The target is an ASCH domain-containing protein from Pontibacter.

Target sequence: MTKAETEIIDHLHFHEKYLELVQQRRKTSTVRLGYVLPNAIQLPLVFGDMPLPEKAQIEKLDFTKSFSDLTEADALTDGFESLETLRADLKVFYPDITAEDRCTIIYFKLLPA

Starting antibody Fv, numbered sequentially along VH and along VL: VH: QVQLVQSGAEVKKPGSSVKVSCKASGGSFKNDIISWVRQAPGQGLEWMGWIFPVTGHANYAQKFQGRVIITADESSNTAYMELNSLKSEDTAVYYCAKNDLNVNDDKPPPPPFLDLIWGQGTMVTVSS VL: DIVLTQTPLSLPVSLGDQASISCRSSQSGDDDDGQDFLHWYLQKPGQSPKLLIYKASNRASGVPDRFSGSGSGTDFTLKISRVEAEDLGVYFCSQAQRIPVTTFGAGTKLELK

Computed backbone of the complex, before any changes:
């Protein structure tokens, strides 16, 4: 009847609070709910309503983890101090997220303009 | 470790269809991307399309849009490429290839979407 | 659509020669984001293609240092400093900036004189 959904994205969208972390290269990955696949190796970046002149280069995708499979290392590359703070942040953006929900981790490098 | 094993050679008449299979052996291509590429005799490689087997989402090169159907059966670790309305110029070796999207911490990872593991190829001959 | 033009199509050599193979991309006029996703493959007779160089200049695992890649933008070169018998075959360049579009050159056959 219906096939599992794949979200194809043409940009990386972040809350504006992550701008400094990304610009400082302290945030080099992002966790998304579900299966998310970029449409290009290099994507525009948008923070809140603000597009950046720089693009993100996709370095790696990881579709193998559920919310409960996330690790401390996953939190660190996402720019968080701990897995606890990553999970808390994810629950803000995805209030109904459960332990078994699939996640996509997108690893990226900020390119110069 | 993981091998992609393709179905055997086929001889087809013009106007018919062919369906080539590609099975992962020694592993799975769950959460991987499988591409299809062909090579006519004495010629270069031609990308045809890809599939994300977990969801069944597929995408095709514009040249093949409308003639090719790429599918996957995740439970059997098998991807399929069906090419319709065959012509003599479709005579080629057809390859499947898969990206390794999982991290290997023992060495620098290659960039994503680079086809690292190739099947042995399937010769499809289209003649009267 | 990207078209990759390889020259020469046939390159006769003696063992120990230097060899140089060119790949030119017809990329659009607005593609200037930098990192070249130009790759090189070697296909030996009766075998599947095997990755040699990725992102213009990075050798794949196990590739001897006599192979080097260079170039940026639209012009890319593969060089072999001292051709050995195991290097004979057909060399293809490949470019993928938009997922899933991958374009291959027509190939350069490296063969003995």

All structures and binding changes here come from computer prediction rather than measurement.

## Variant 1: VH F52Y and V103G

VH F52, in CDR-H2, rests against target T6, Y35 and F63, while VH V103, in CDR-H3, has no lasting contact. The calculation strongly disfavors this pair of mutations, so the starting design remains the template, the best so far and the base for the next variant.

Y52 contacts target L37 and F63, leaving T6 and Y35, and G103 only grazes target E59. Nearby, VH T55 loses its contact with target A4 and its hydrogen bond to T6. The added hydroxyl may fit poorly here, though glycine could also loosen CDR-H3.

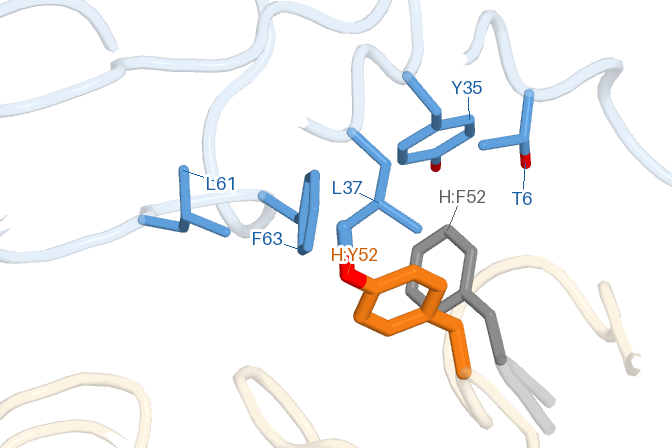
VH F52Y with target T6, Y35, L37, L61 and F63, showing the old side chain in gray, the new one in orange and target residues in blue. The close-ups each come from a single predicted structure, whose polar contacts are dashed; only those that persist from model to model count as bonds in the text.

## Variant 2: VH N102M and VL F37Y

VH N102, in CDR-H3, has no steady partner, and VL F37, in CDR-L1, lies against target I41, Q42 and Q57. The variant ranks higher and becomes the template.

M102 reaches target D62, while Y37 retains only I41. VH N31 gains hydrogen bonds to the backbone of target L61 and F63, and VH H57 leaves target I8. Methionine's longer side chain may cover previously unused surface, but either mutation could be responsible.

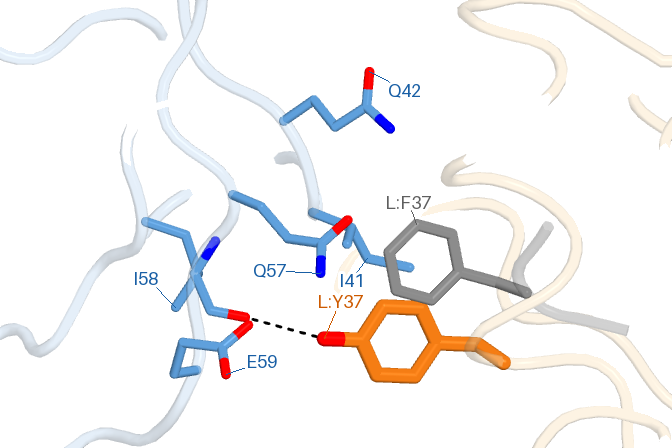
VL F37Y with target I41, Q42, Q57, I58 and E59.

## Variant 3: VH N31Y

VH N31, in CDR-H1, hydrogen-bonds to the backbone of target L61 and F63. Tyrosine here is predicted to stabilize the complex and is carried forward.

Y31 gives up those bonds and lies against target Y35, F63 and T64, while VH M102 gains contact with F63 and T64. A broad ring probably suits this aromatic patch better than a small amide does.

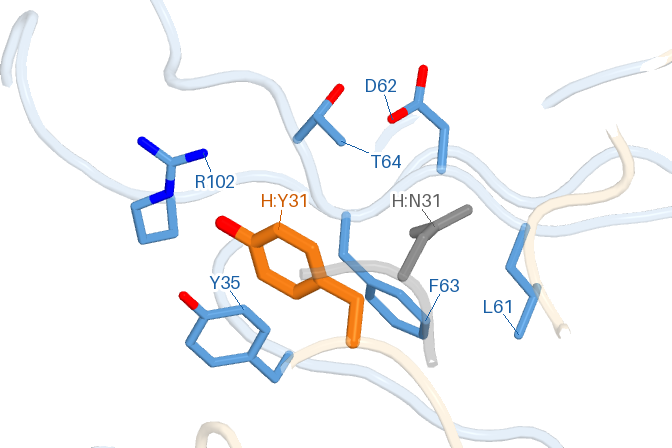
VH N31Y with target Y35, L61, D62, F63, T64 and R102.

## Variant 4: VH P111L, VL D32L and VL R98K

Neither VH P111 in CDR-H3 nor VL D32 in CDR-L1 holds a steady contact, and VL R98, in CDR-L3, just brushes target N39 and A40. The calculation favors the combination, and all three mutations join the template.

Neither leucine engages the target, K98 remains as marginal as the arginine, and VH L114 loses contact with target I41. The contacts do not explain the gain.

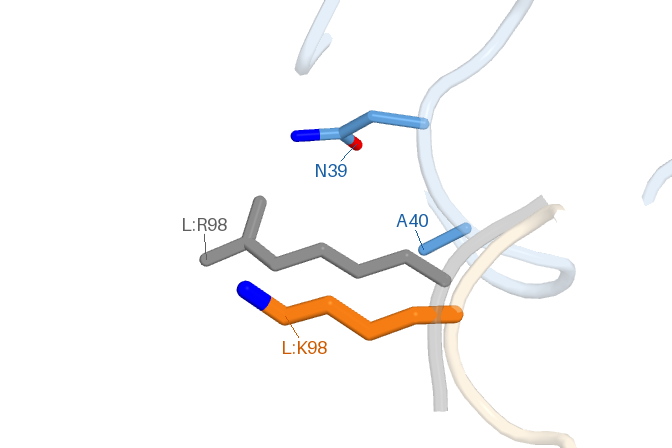
VL R98K with target N39 and A40.

## Variant 5: VH F52Y, VH V54Y and VL I99L

In the template, VH F52 touches target T6, Y35, L37 and F63, and VH V54 touches Y35. VL I99, in CDR-L3, sits against target P38, N39 and A40, with a main-chain hydrogen bond to N39. This variant ranks far lower and is dropped.

The binder cannot be placed reliably, so no new contacts can be read. F52Y is a suspect, since it also appears in variant 1, but a bulkier residue 54 or differently branched residue 99 could contribute.

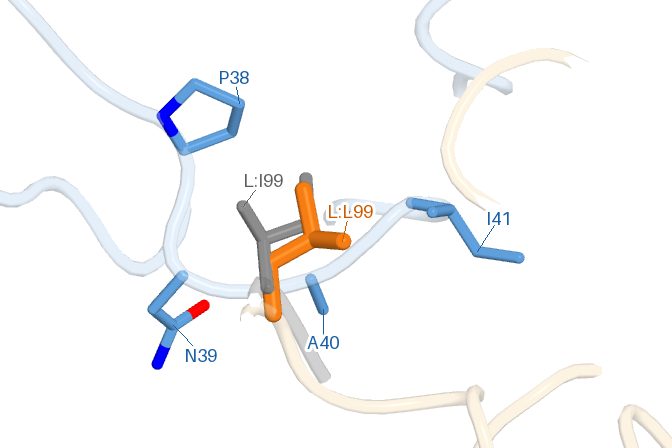
VL I99L with target P38, N39, A40 and I41.

## Variant 6: VH W50L, VL Y37N and VL Q97R

VH W50, in CDR-H2, covers target L37. VL Y37 touches target I41 and, in the current template, hydrogen-bonds to Q57, while VL Q97, in CDR-L3, pairs its backbone with that of I41. Together the mutations are predicted to destabilize the complex severely, and the template stays.

L50 and R97 lose steady contact, and N37 keeps only I41. VH F113 picks up target L37, but VH F52 loses it, VH M102 loses target F63 and VL I99 loses target P38. Shrinking two aromatic residues plausibly unsettles the interface, although the arginine may share the blame.

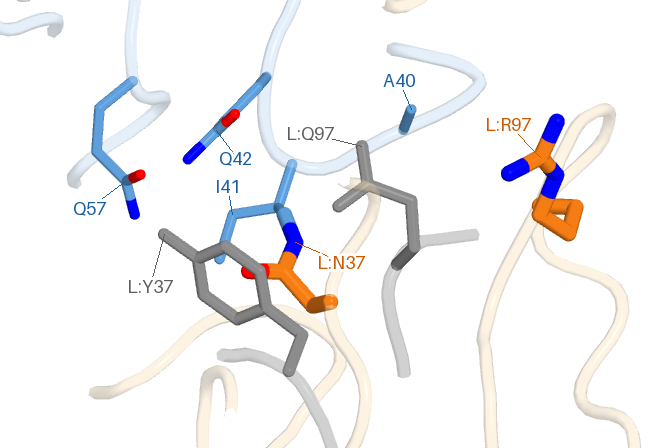
VL Y37N and Q97R with target A40, I41, Q42 and Q57.

## Variant 7: VL D33R

VL D33, in CDR-L1, makes only glancing contact with target Q42. Reversing its charge leaves the ranking about the same, and the mutation is not kept.

R33 lies near the similarly charged target K55. Flexible side chains at the rim of an interface can often avoid each other, which may explain the tolerance.

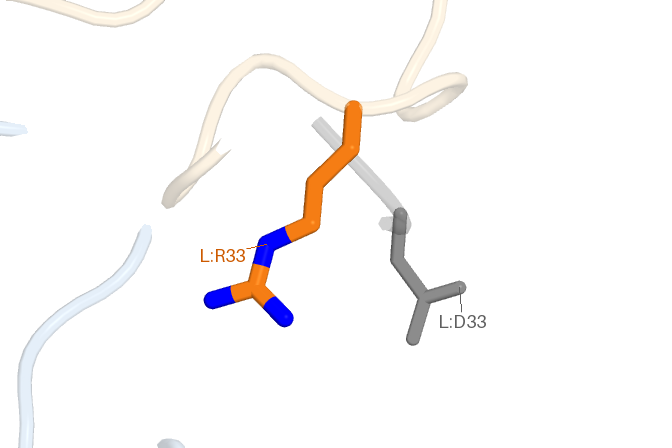
VL D33R, with the old binder laid onto the new pose and no target residue near enough to draw.

## Variant 8: VH G56A

VH G56, in CDR-H2, skims target K3. The calculation is essentially indifferent to alanine, so glycine stays.

A56 touches K3 just as lightly, suggesting that the added methyl finds little to bury.

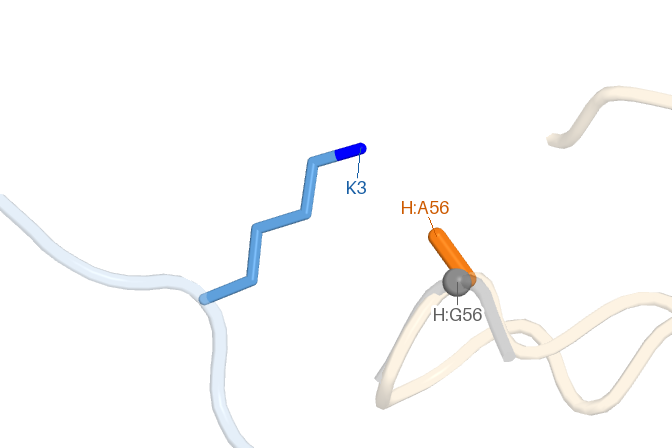
VH G56A with target K3.

## Variant 9: VH P112L and VL D31T

VH P112, in CDR-H3, rests on target E59, and VL D31, in CDR-L1, forms a salt bridge with target K55. The pair is disfavored by the calculation and set aside.

L112 contacts target I58 instead, T31 has no lasting partner, and the backbone bond from VL Q97 to target I41 disappears. The cost could come from losing the charge pair, proline's rigidity or both.

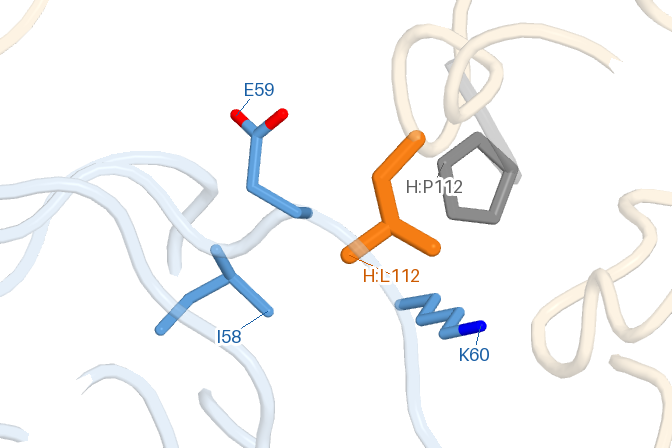
VH P112L with target I58, E59 and K60.

## Variant 10: VH D105F, VL Y37F and VL A96F

VH D105, in CDR-H3, forms a salt bridge with target K60. VL Y37 engages target I41 and Q57, and VL A96, in CDR-L3, grazes I41. Predicted binding hardly changes, and the template is retained.

F105 lies along target I58, E59 and L61 and makes a backbone hydrogen bond with E59. VH D106 gains a salt bridge to target K109 but approaches the acidic E59. Neither new VL phenylalanine holds a steady contact. The backbone bonds from VH L101 to target L61 and VL Q97 to target I41 vanish, as does VH F113's contact with I41. Gains and losses may roughly cancel.

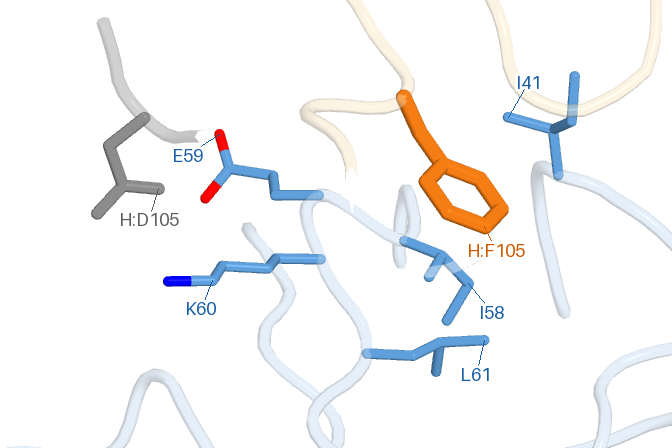
VH D105F with target I41, I58, E59, K60 and L61, the old binder laid onto the new pose.

## Variant 11: VL A96S

VL A96 has only its faint contact with target I41. Serine ranks about level with alanine and is not adopted.

S96 is equally peripheral, and its hydroxyl finds no partner on the target.

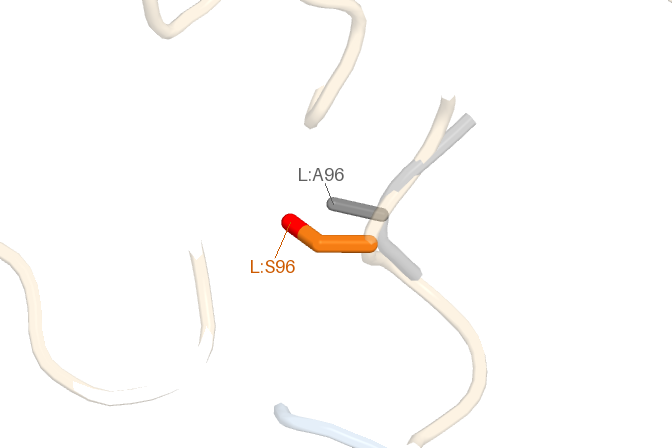
VL A96S, with no target residue within drawing distance.

## Variant 12: VH Y31F

VH Y31 lies against target Y35, F63 and T64. Removing its hydroxyl is predicted to make little difference, and tyrosine remains.

F31 keeps the same partners, which suggests that the ring supplies the benefit seen in variant 3.

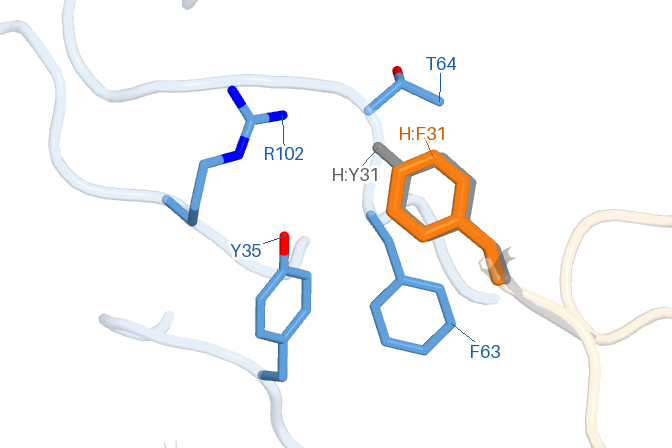
VH Y31F with target Y35, F63, T64 and R102.

## Variant 13: VH P112N and VL Y37N

VH P112 contacts target E59, while VL Y37 touches target I41 and hydrogen-bonds to Q57. With asparagine at both positions, the variant ranks lower and is discarded.

N112 loses steady contact and N37 scarcely reaches I41, although VH L111 now meets E59. Asparagine may be too short at VL 37 or too flexible at VH 112. Each position has now featured in two disfavored variants, but neither has been changed alone.

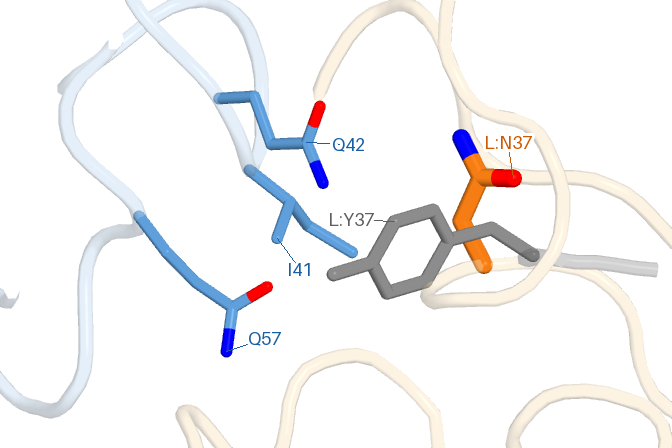
VL Y37N with target I41, Q42 and Q57.

## Variant 14: VH L101Y

VH L101, in CDR-H3, nestles against target L61 and F63 and shares a backbone hydrogen bond with L61. Tyrosine is predicted to destabilize the complex, so leucine stays.

Y101 keeps both neighbors and adds target L37, but the hydrogen bond is gone. The larger ring probably pushes the backbones out of register, so wider contact need not mean a better fit.

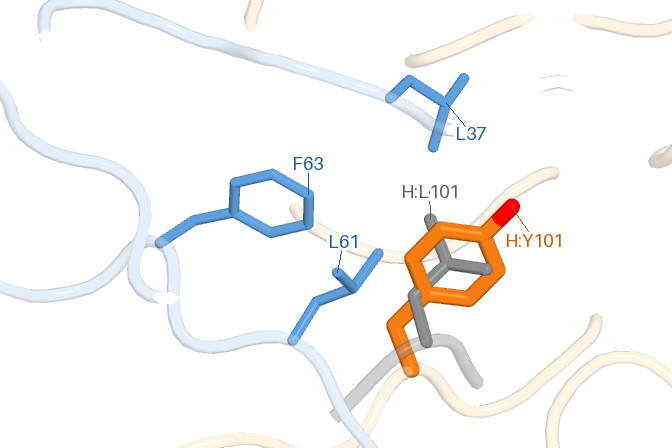
VH L101Y with target L37, L61 and F63.

## Variant 15: VL I99R

VL I99 fits against the loop-side stretch of target P38, N39 and A40, hydrogen-bonding to N39 through its backbone. The calculation heavily disfavors arginine, and the template is unchanged.

R99 preserves that bond but loses the packing, and VL Q97 loses its backbone bond to target I41. This uncharged surface seems to need a compact, hydrophobic partner. Leucine's part in variant 5 is unresolved, so shape may matter too.

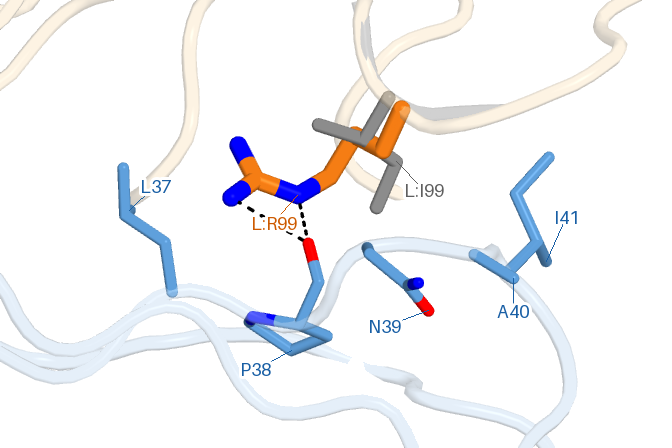
VL I99R with target L37, P38, N39, A40 and I41.

## What the predictions favor

The best design overall is variant 4, which ranks far above the start and has a confidently predicted interface. It carries VH N31Y, N102M and P111L, and VL D32L, F37Y and R98K.

Final sequence: VH: QVQLVQSGAEVKKPGSSVKVSCKASGGSFKYDIISWVRQAPGQGLEWMGWIFPVTGHANYAQKFQGRVIITADESSNTAYMELNSLKSEDTAVYYCAKNDLMVNDDKPPPLPFLDLIWGQGTMVTVSS VL: DIVLTQTPLSLPVSLGDQASISCRSSQSGDDLDGQDYLHWYLQKPGQSPKLLIYKASNRASGVPDRFSGSGSGTDFTLKISRVEAEDLGVYFCSQAQKIPVTTFGAGTKLELK

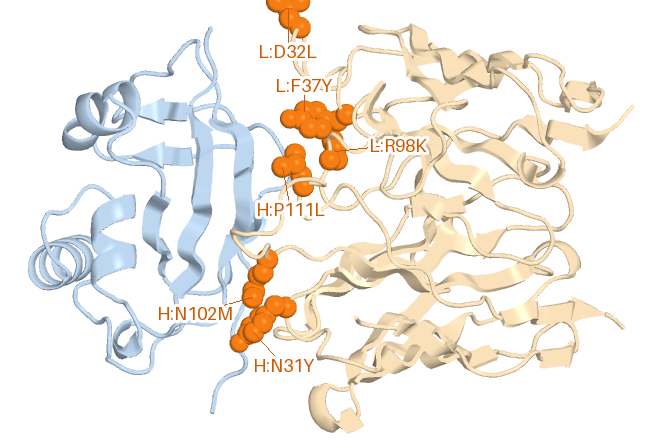
The whole final complex, with the target in pale blue, the binder in pale orange and side chains that differ from the start as orange spheres.

The predictions favor hydrophobic coverage of target Y35, L37, L61 and F63. Single mutations support an aromatic ring at VH 31, either tyrosine or phenylalanine, and leucine over tyrosine at VH 101. VH W50, F52 and M102 complete this coverage, though their individual contributions are untested.

Along target P38 to I41, the calculation prefers isoleucine to arginine at VL 99, and the best design has backbone hydrogen bonds from VL Q97 and I99. It also places a VL Y37 ring against target I41, VH P112 against E59, and the acidic VL D31 and VH D105 opposite K55 and K60. That last salt bridge appears replaceable, at least alongside other mutations.

Avoid extra bulk at VH 101 and arginine at VL 99. Treat VH F52Y, VH W50L, VL Y37N and replacement of VH P112 with caution, since they occur only in disfavored combinations. The peripheral positions VH 56, VL 33 and VL 96 tolerate the substitutions tried but show no predicted gain.